# A nanobody against a bacterial RTX toxin-activating lysine-acyltransferase

The target, RTX toxin-activating lysine-acyltransferase: MNSRPPPADQQIGYFEALGMLTELALHSALHRNWFVADIGINLVPALRTGQCKIYFDEHRMPTSFATWALVHDDDHKALRNHGRTPPPDRWASGAHLWFIDVVAPFGNVREIVRDLQRRHFPHLPVAHAVRRNVDGSMRRIQTWHNAMARHDQADGGLRPPAGQQAGMPGRSGTLRRQDR

The starting nanobody, numbered sequentially along its chain: QVQLQESGGGLVQAGGSLRLSCAASGRTVSDLIMGWYRQAPGKEREFVATIFYFDLTNYADSVKGRFTISRDNAKNTVYLQMNSLKPEDTAVYYCAAKEVDYTLARPPRLDMDYWGQGTQVTVSS

Modelled complex:
Amino acid sequence: MNSRPPPADQQIGYFEALGMLTELALHSALHRNWFVADIGINLVPALRTGQCKIYFDEHRMPTSFATWALVHDDDHKALRNHGRTPPPDRWASGAHLWFIDVVAPFGNVREIVRDLQRRHFPHLPVAHAVRRNVDGSMRRIQTWHNAMARHDQADGGLRPPAGQQAGMPGRSGTLRRQDR
Amino acid sequence: QVQLQESGGGLVQAGGSLRLSCAASGRTVSDLIMGWYRQAPGKEREFVATIFYFDLTNYADSVKGRFTISRDNAKNTVYLQMNSLKPEDTAVYYCAAKEVDYTLARPPRLDMDYWGQGTQVTVSS
């Protein structure tokens, strides 16, 4: 449904993306009551680390977005036990995949999660999210399983692949991941 | 295309300091996620530091408090200031860069998009 990308040559800058996310958030009961500071806590780190995907309809209008963090064990436990969003400098610190916000006022959350797991995190067997009440308090932890994922660790794209030779400009090498 | 050239490596005694530089061309460093990685002989390449948009930074635990990543947009250059060097810091250090794409139109998710050729840092005891 909302999986159509923008035109291949369209580029979305940081401030344009922030505007799109903020506009979409206005159509969400949970997010429309955010303080401005909540944008700084929940959206800004995702955009600064590039851990965000925006979805568009056939008319190239934003319909939904997802943000995520790849965190180490301590922030994983804080999210699981207390619903505590990581501080800005720890959104790309480990291998535990957490969808921080999935906002789909004109889209489909199930299709977004499926898209992310299949296309961007095929090597991760699980992803998590904190499901929140309208007042922001933690309601429960949701976990999605990817039964077809290989048992390789995620590296978040910001860590080197195992065994890759250095000094090969423009080459990304085949990914080989280790558990963390 | 983005090209990255490291400089500033060399031999230094334990406890000393070095500053590595990574000059970028083809793109403005403020529009990229930039990072430093290192590879010691016989070991896998490992993450050292990343600088994201608006100077948000991340460090490996082994270097936190001793190393500082920074950038100078006017010179289109990223730096790694390495203080309190240890023999364990001996490695080839690589500068790397990643383009940000909020549409993720281009699969798959991969490591950094661009890599420099590396500069040797040797820390003697």

All structures and binding effects described here were predicted, not measured.

## CDR3 along the target's strands

The first candidate carried T57V + D101R + L104V. Binder Thr57 had grazed target Asp89, Asp101 had grazed target Cys52, and Leu104 had rested against target Lys53, Trp68 and His120. It ranked far lower than the starting design, which remained the incumbent. No reliable binding arrangement emerged, so contacts could not explain the loss.

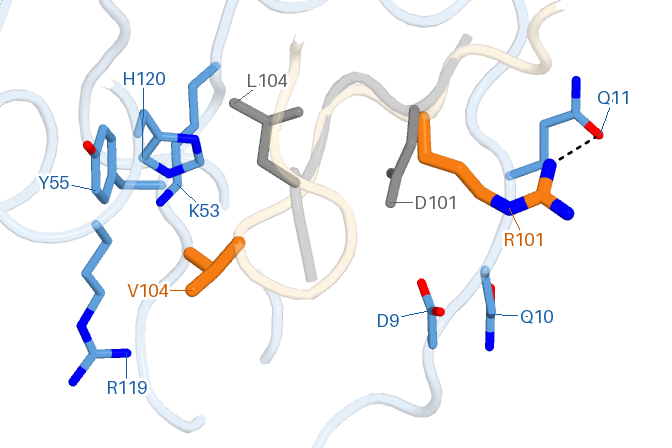
L104V and D101R near target Gln11, Lys53 and His120, with old side chains gray, new ones orange and target residues blue. Only one of the repeated predictions is pictured each time, with dashes for its possible hydrogen bonds; some don't hold up in repeat predictions, and the text doesn't count them.

Next came Y53T + Y102D + D111N. Binder Tyr53 had contacted target Tyr14 and Arg48, and Asp111 had skimmed the target's tail around Pro160. Binder Tyr102 had nestled among target Ile12, Ala17, Leu47, Cys52 and Ile54, hydrogen-bonding to the backbones of Leu47 and Ile54. A much weaker binder was expected. Its placement was uncertain, perhaps because a charged aspartate suited that largely nonpolar pocket poorly.

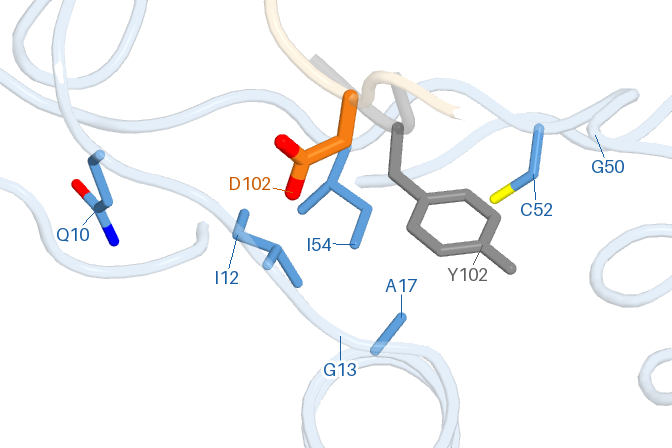
Y102D overlaid on the incumbent's pose, near target Ile12, Ala17, Cys52 and Ile54.

L56R + Y102L + D111L replaced the same Tyr102 and Asp111, along with Leu56, which had lain against target Arg48, Pro88 and Asp89. The set was predicted to be very harmful and gave no dependable complex. Leucine lacks tyrosine's ring and hydroxyl, so hydrophobicity alone may not have satisfied the pocket, although the other changes could have contributed.

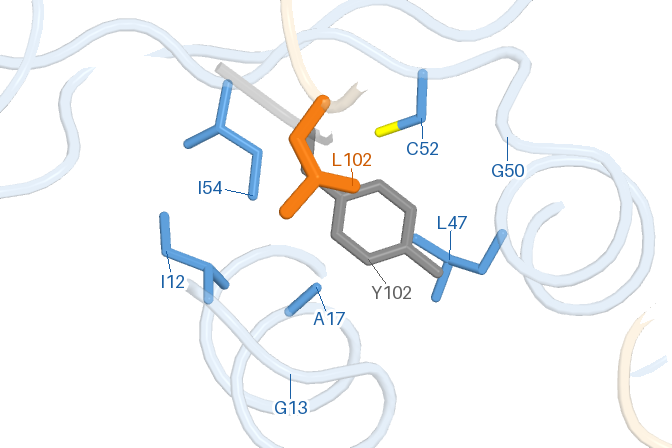
Y102L overlaid on the incumbent's pose, near target Ile12, Leu47 and Ile54.

## CDR2 beside target Tyr14 and Arg48

Y53L alone replaced the binder ring that had leaned on target Tyr14 and Arg48. This candidate ranked far higher and became the incumbent. Leu53 kept the Arg48 contact and added a hydrogen bond between their backbones. The binder shifted, losing contacts with target Tyr14 at this position and with Gly50 and Pro160 elsewhere. The smaller side chain probably let the backbone approach the target helix.

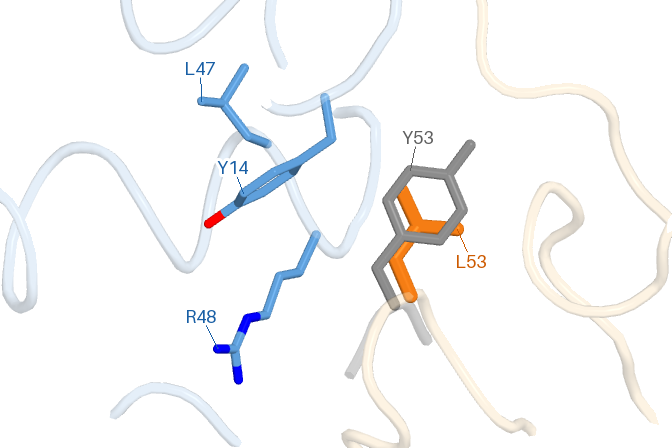
Y53L beside target Tyr14, Leu47 and Arg48.

L53Y + V100I + L104K exchanged that Arg48-bonded leucine, Val100, in light contact with target Gln11, Leu47 and Gly50, and Leu104, seated on target Lys53, Trp68 and His120. It ranked far lower. Tyr53 regained target Tyr14 but lost the backbone bond, Ile100 met target Gly50, and Lys104 made only glancing contacts. The reversal at 53 likely mattered, and target Lys53 may have repelled the new lysine.

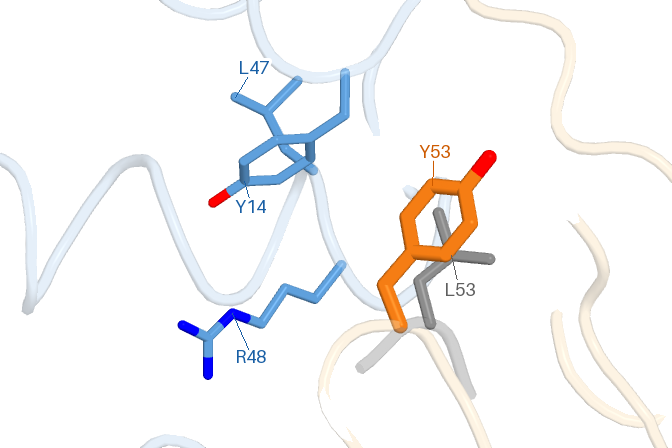
L53Y beside target Tyr14, Leu47 and Arg48.

In L53W + L110T, the outgoing leucines had touched target Arg48 and His123, respectively. The pair was predicted to be strongly harmful. Trp53 lay against target Tyr14 without the Arg48 bond, and Thr110 found no lasting partner. This again suggested that a bulky ring at 53 held the backbone away.

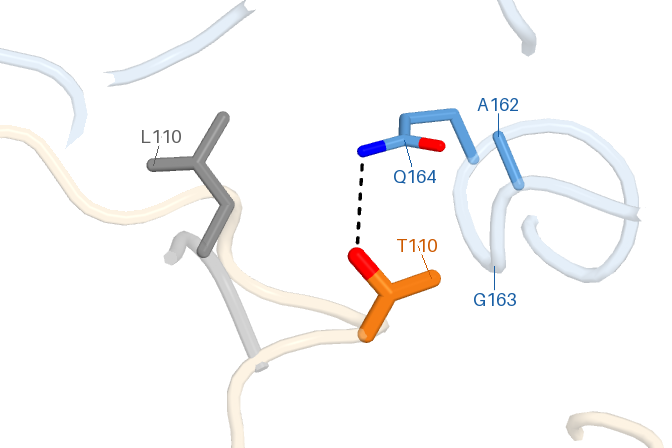
L110T near target Ala162, Gly163 and Gln164, with the old binder overlaid on the new pose.

L56H + N58Y + L110H altered Leu56, on target Pro88 and Asp89, Asn58, brushing target Asp89 and Ala92, and Leu110, on target His123. The candidate ranked lower. His56 hydrogen-bonded to the backbone of target Pro88 and Tyr58 reached target Ser93, while His110 only skimmed target Pro169. The new contacts may not have repaid the loss of nonpolar side chains.

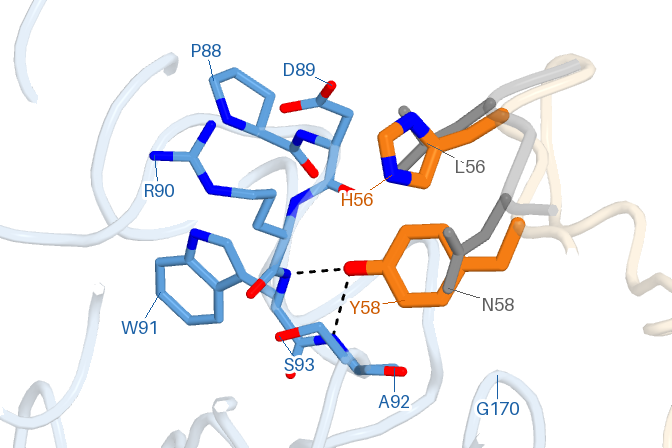
N58Y and L56H near target Pro88, Asp89, Ala92 and Ser93.

F54W + L56H followed. Binder Phe54 had sat against target Tyr14, Phe15 and Arg48, and Leu56 against target Pro88 and Asp89. This was expected to be a weaker binder. Trp54 kept the same partners, while His56 left its own to hydrogen-bond with target Arg48. Histidine at 56 was a recurring suspect, but it was never tested alone.

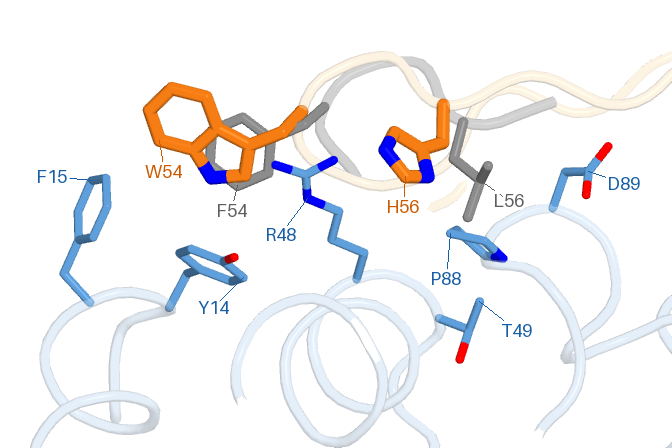
F54W and L56H near target Tyr14, Phe15, Arg48 and Pro88.

L53F + Y102R changed both the leucine bonded to target Arg48 and the tyrosine in the target pocket around Leu47 and Ile54. It ranked far below the incumbent and could not be placed reliably. A ring at 53 and a charge in the pocket were both plausible causes.

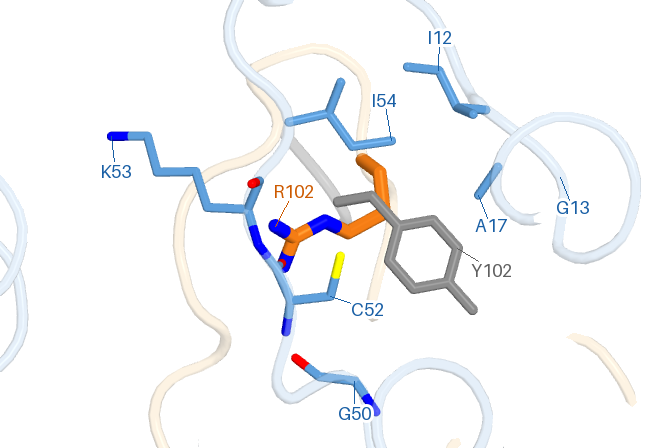
Y102R overlaid on the incumbent's pose, near target Ile12, Cys52 and Ile54.

## The flanks of CDR2 and CDR3

Before D55G + V100I + L110I, binder Asp55 had no persistent partner, Val100 had grazed target Gln11, Leu47 and Gly50, and Leu110 had touched target His123. These changes were predicted to be harmful. Ile100 pressed against target Gly50, but Gly55 and Ile110 held nothing steadily. The shifted binder gained contacts with target Asp89, Ala92 and Phe121, so contacts did not readily explain the decline.

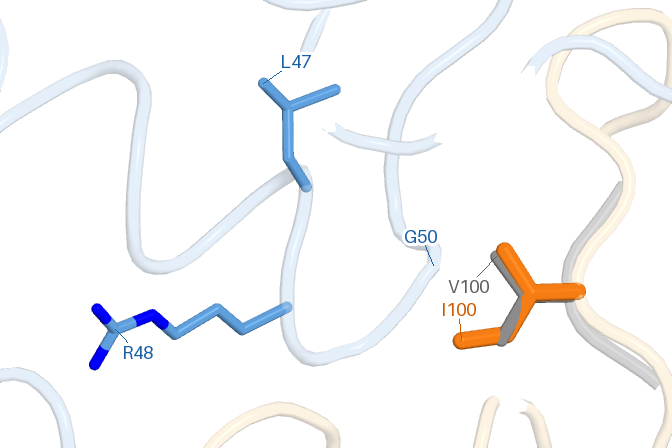
V100I near target Leu47, Arg48 and Gly50.

N58S + K98R + R109Y replaced Asn58, lightly touching target Asp89 and Ala92, and two basic residues without stable target contacts. It ranked higher, and all three changes were carried forward. Ser58 brushed target Asp89, Arg98 brushed target Gly50, and Tyr109 settled against target Arg159 and Pro161. The added aromatic contact may have helped, though its contribution was not isolated.

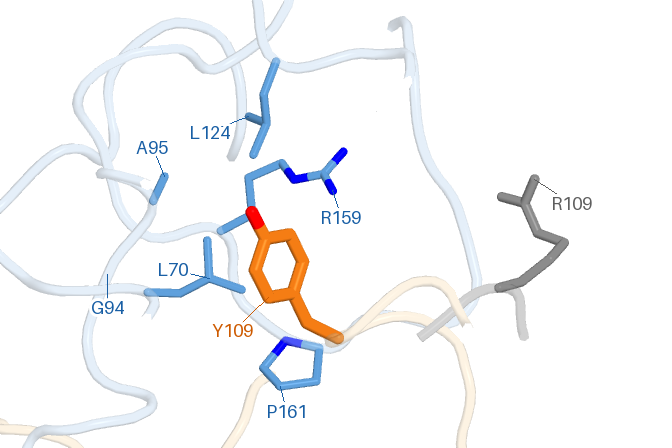
R109Y near target Leu70, Arg159 and Pro161, with the old binder overlaid on the new pose.

L56F + Y109P exchanged Leu56, then against target Arg48, Pro88 and Asp89, and the tyrosine on target Arg159 and Pro161. The prediction was for weaker binding. Phe56 lost target Asp89, and Pro109 met target Gln164 instead of the tyrosine's partners. Gains elsewhere, at target Gln11 and Lys53, apparently did not compensate, and proline may have constrained the loop.

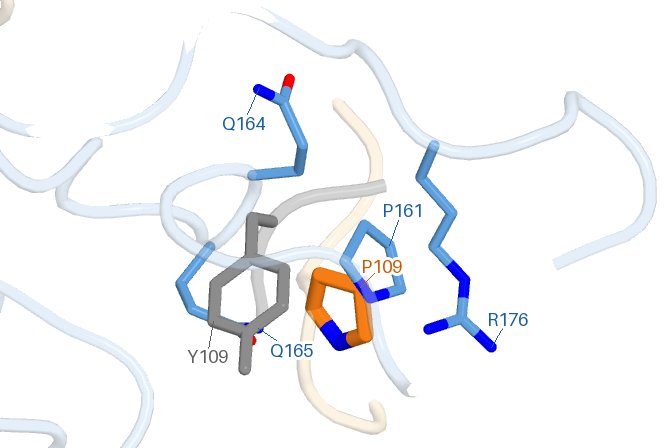
Y109P near target Pro161 and Gln164, with the old binder overlaid on the new pose.

F54P removed the binder ring lying on target Tyr14, Phe15 and Arg48. On its own, it was predicted to be very harmful, leaving no trustworthy arrangement. Proline probably both sacrificed the broad nonpolar contact and distorted the backbone next to binder Leu53.

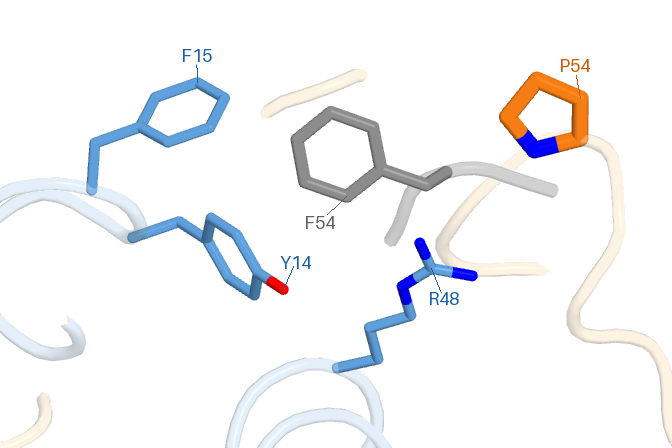
F54P overlaid on the incumbent's pose, beside target Tyr14, Phe15 and Arg48.

## Around target His120, Thr49 and Pro88

In L104T + P107L, the old residues had by then only grazed the target, Leu104 at Lys53 and Pro107 at His120. The candidate was expected to be a stronger binder and became the incumbent. Thr104 lightly touched target Cys52, Lys53, Trp68 and His120, while Leu107 lodged against target Leu70 and Phe121. Binder Tyr109 lost target Arg159. Covering the nonpolar patch was a plausible benefit, but the changes were not separated.

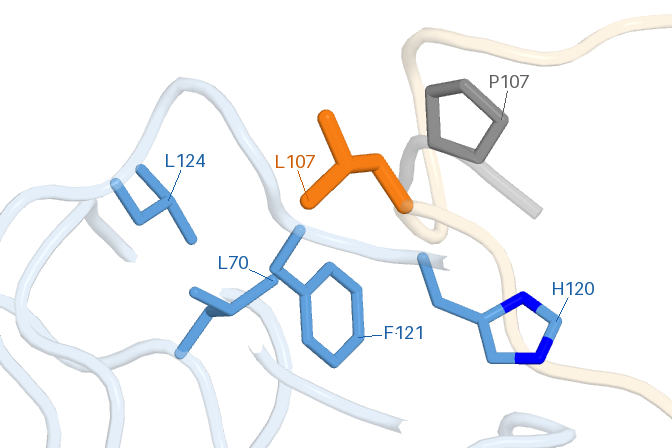
P107L near target Leu70, His120, Phe121 and Leu124.

F54M + A105N replaced Phe54, on target Tyr14, Phe15 and Arg48, and Ala105, which had touched target Trp68 and His120 and bonded to the latter through its own backbone. The pair was predicted to be harmless but was not kept. Met54 preserved the ring's partners, suggesting that a flexible nonpolar chain could serve. Asn105 made only faint contacts and binder Leu107 and Pro108 lost partners, perhaps offset by gains at binder Leu56, Ser58 and Tyr109.

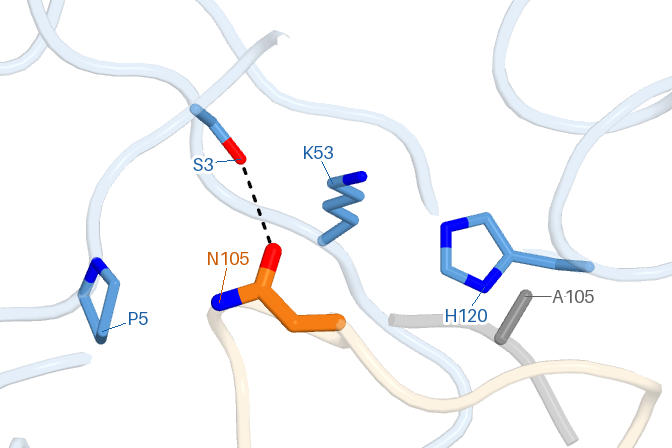
A105N near target Lys53 and His120, with the old binder overlaid on the new pose.

R98Q removed an arginine that had come to hydrogen-bond with the backbone of target Thr49. It ranked about level, and the incumbent stayed. Gln98 had no lasting contact, binder Ala105 lost its bond, and binder Pro108 traded target Leu70 for Gln51. The arginine's bond therefore seemed dispensable.

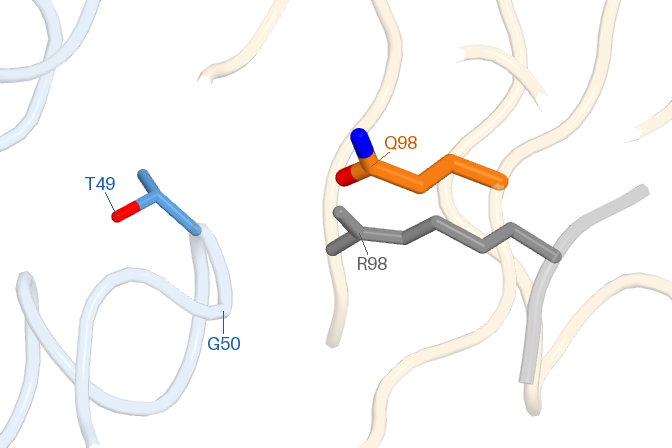
R98Q near target Thr49 and Gly50.

L56M + T103S changed Leu56, on target Pro88 and Asp89, and Thr103, skimming target Ile12, Lys53, Ile54 and Phe56. Predicted binding was essentially unchanged, and neither change was adopted. Met56 turned to target Arg48, Ser103 met target Pro5, and binder Pro108 gained target Gln51, probably an even exchange.

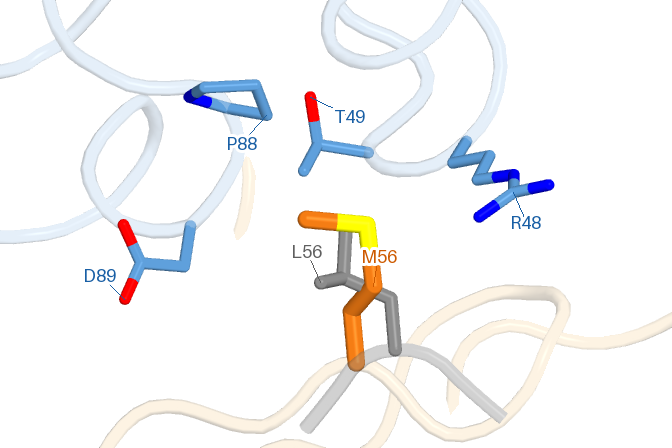
L56M near target Arg48, Thr49, Pro88 and Asp89.

## The whole interface

The best design carried Y53L + N58S + K98R + L104T + P107L + R109Y. It ranked far higher than the start, and its interface was predicted with confidence.

Its sequence: QVQLQESGGGLVQAGGSLRLSCAASGRTVSDLIMGWYRQAPGKEREFVATIFLFDLTSYADSVKGRFTISRDNAKNTVYLQMNSLKPEDTAVYYCAAREVDYTTARLPYLDMDYWGQGTQVTVSS

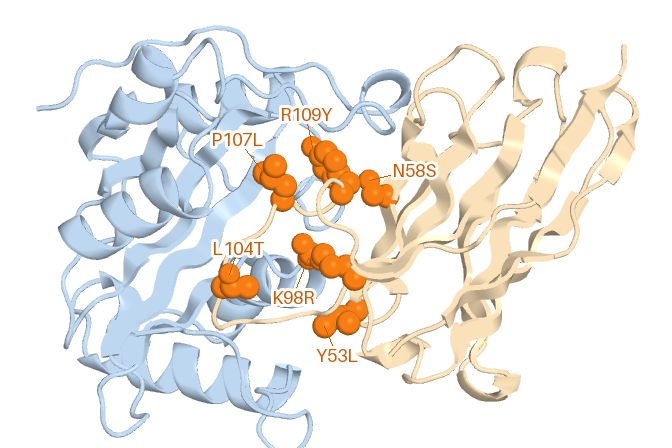
The final complex, with the target pale blue, the binder pale orange and side chains that differ from the start as orange spheres.

The predictions favored a largely nonpolar interface secured by hydrogen bonds to the target's backbone. In CDR2, they favored leucine at 53, bonded to target Arg48, and phenylalanine or methionine at 54, against target Tyr14 and Phe15. Leucine or methionine suited 56. In CDR3, they favored keeping Tyr102 in the target pocket around Leu47 and Ile54, although every replacement came with other changes. Leu107 on target Leu70 and Phe121, and Tyr109, finally on target Ala92, had support only within combinations.

The clearest things to avoid were proline at binder position 54 and tyrosine at 53. Combined changes also argued against other rings at 53, against histidine, phenylalanine or arginine at 56, and against giving up Leu110.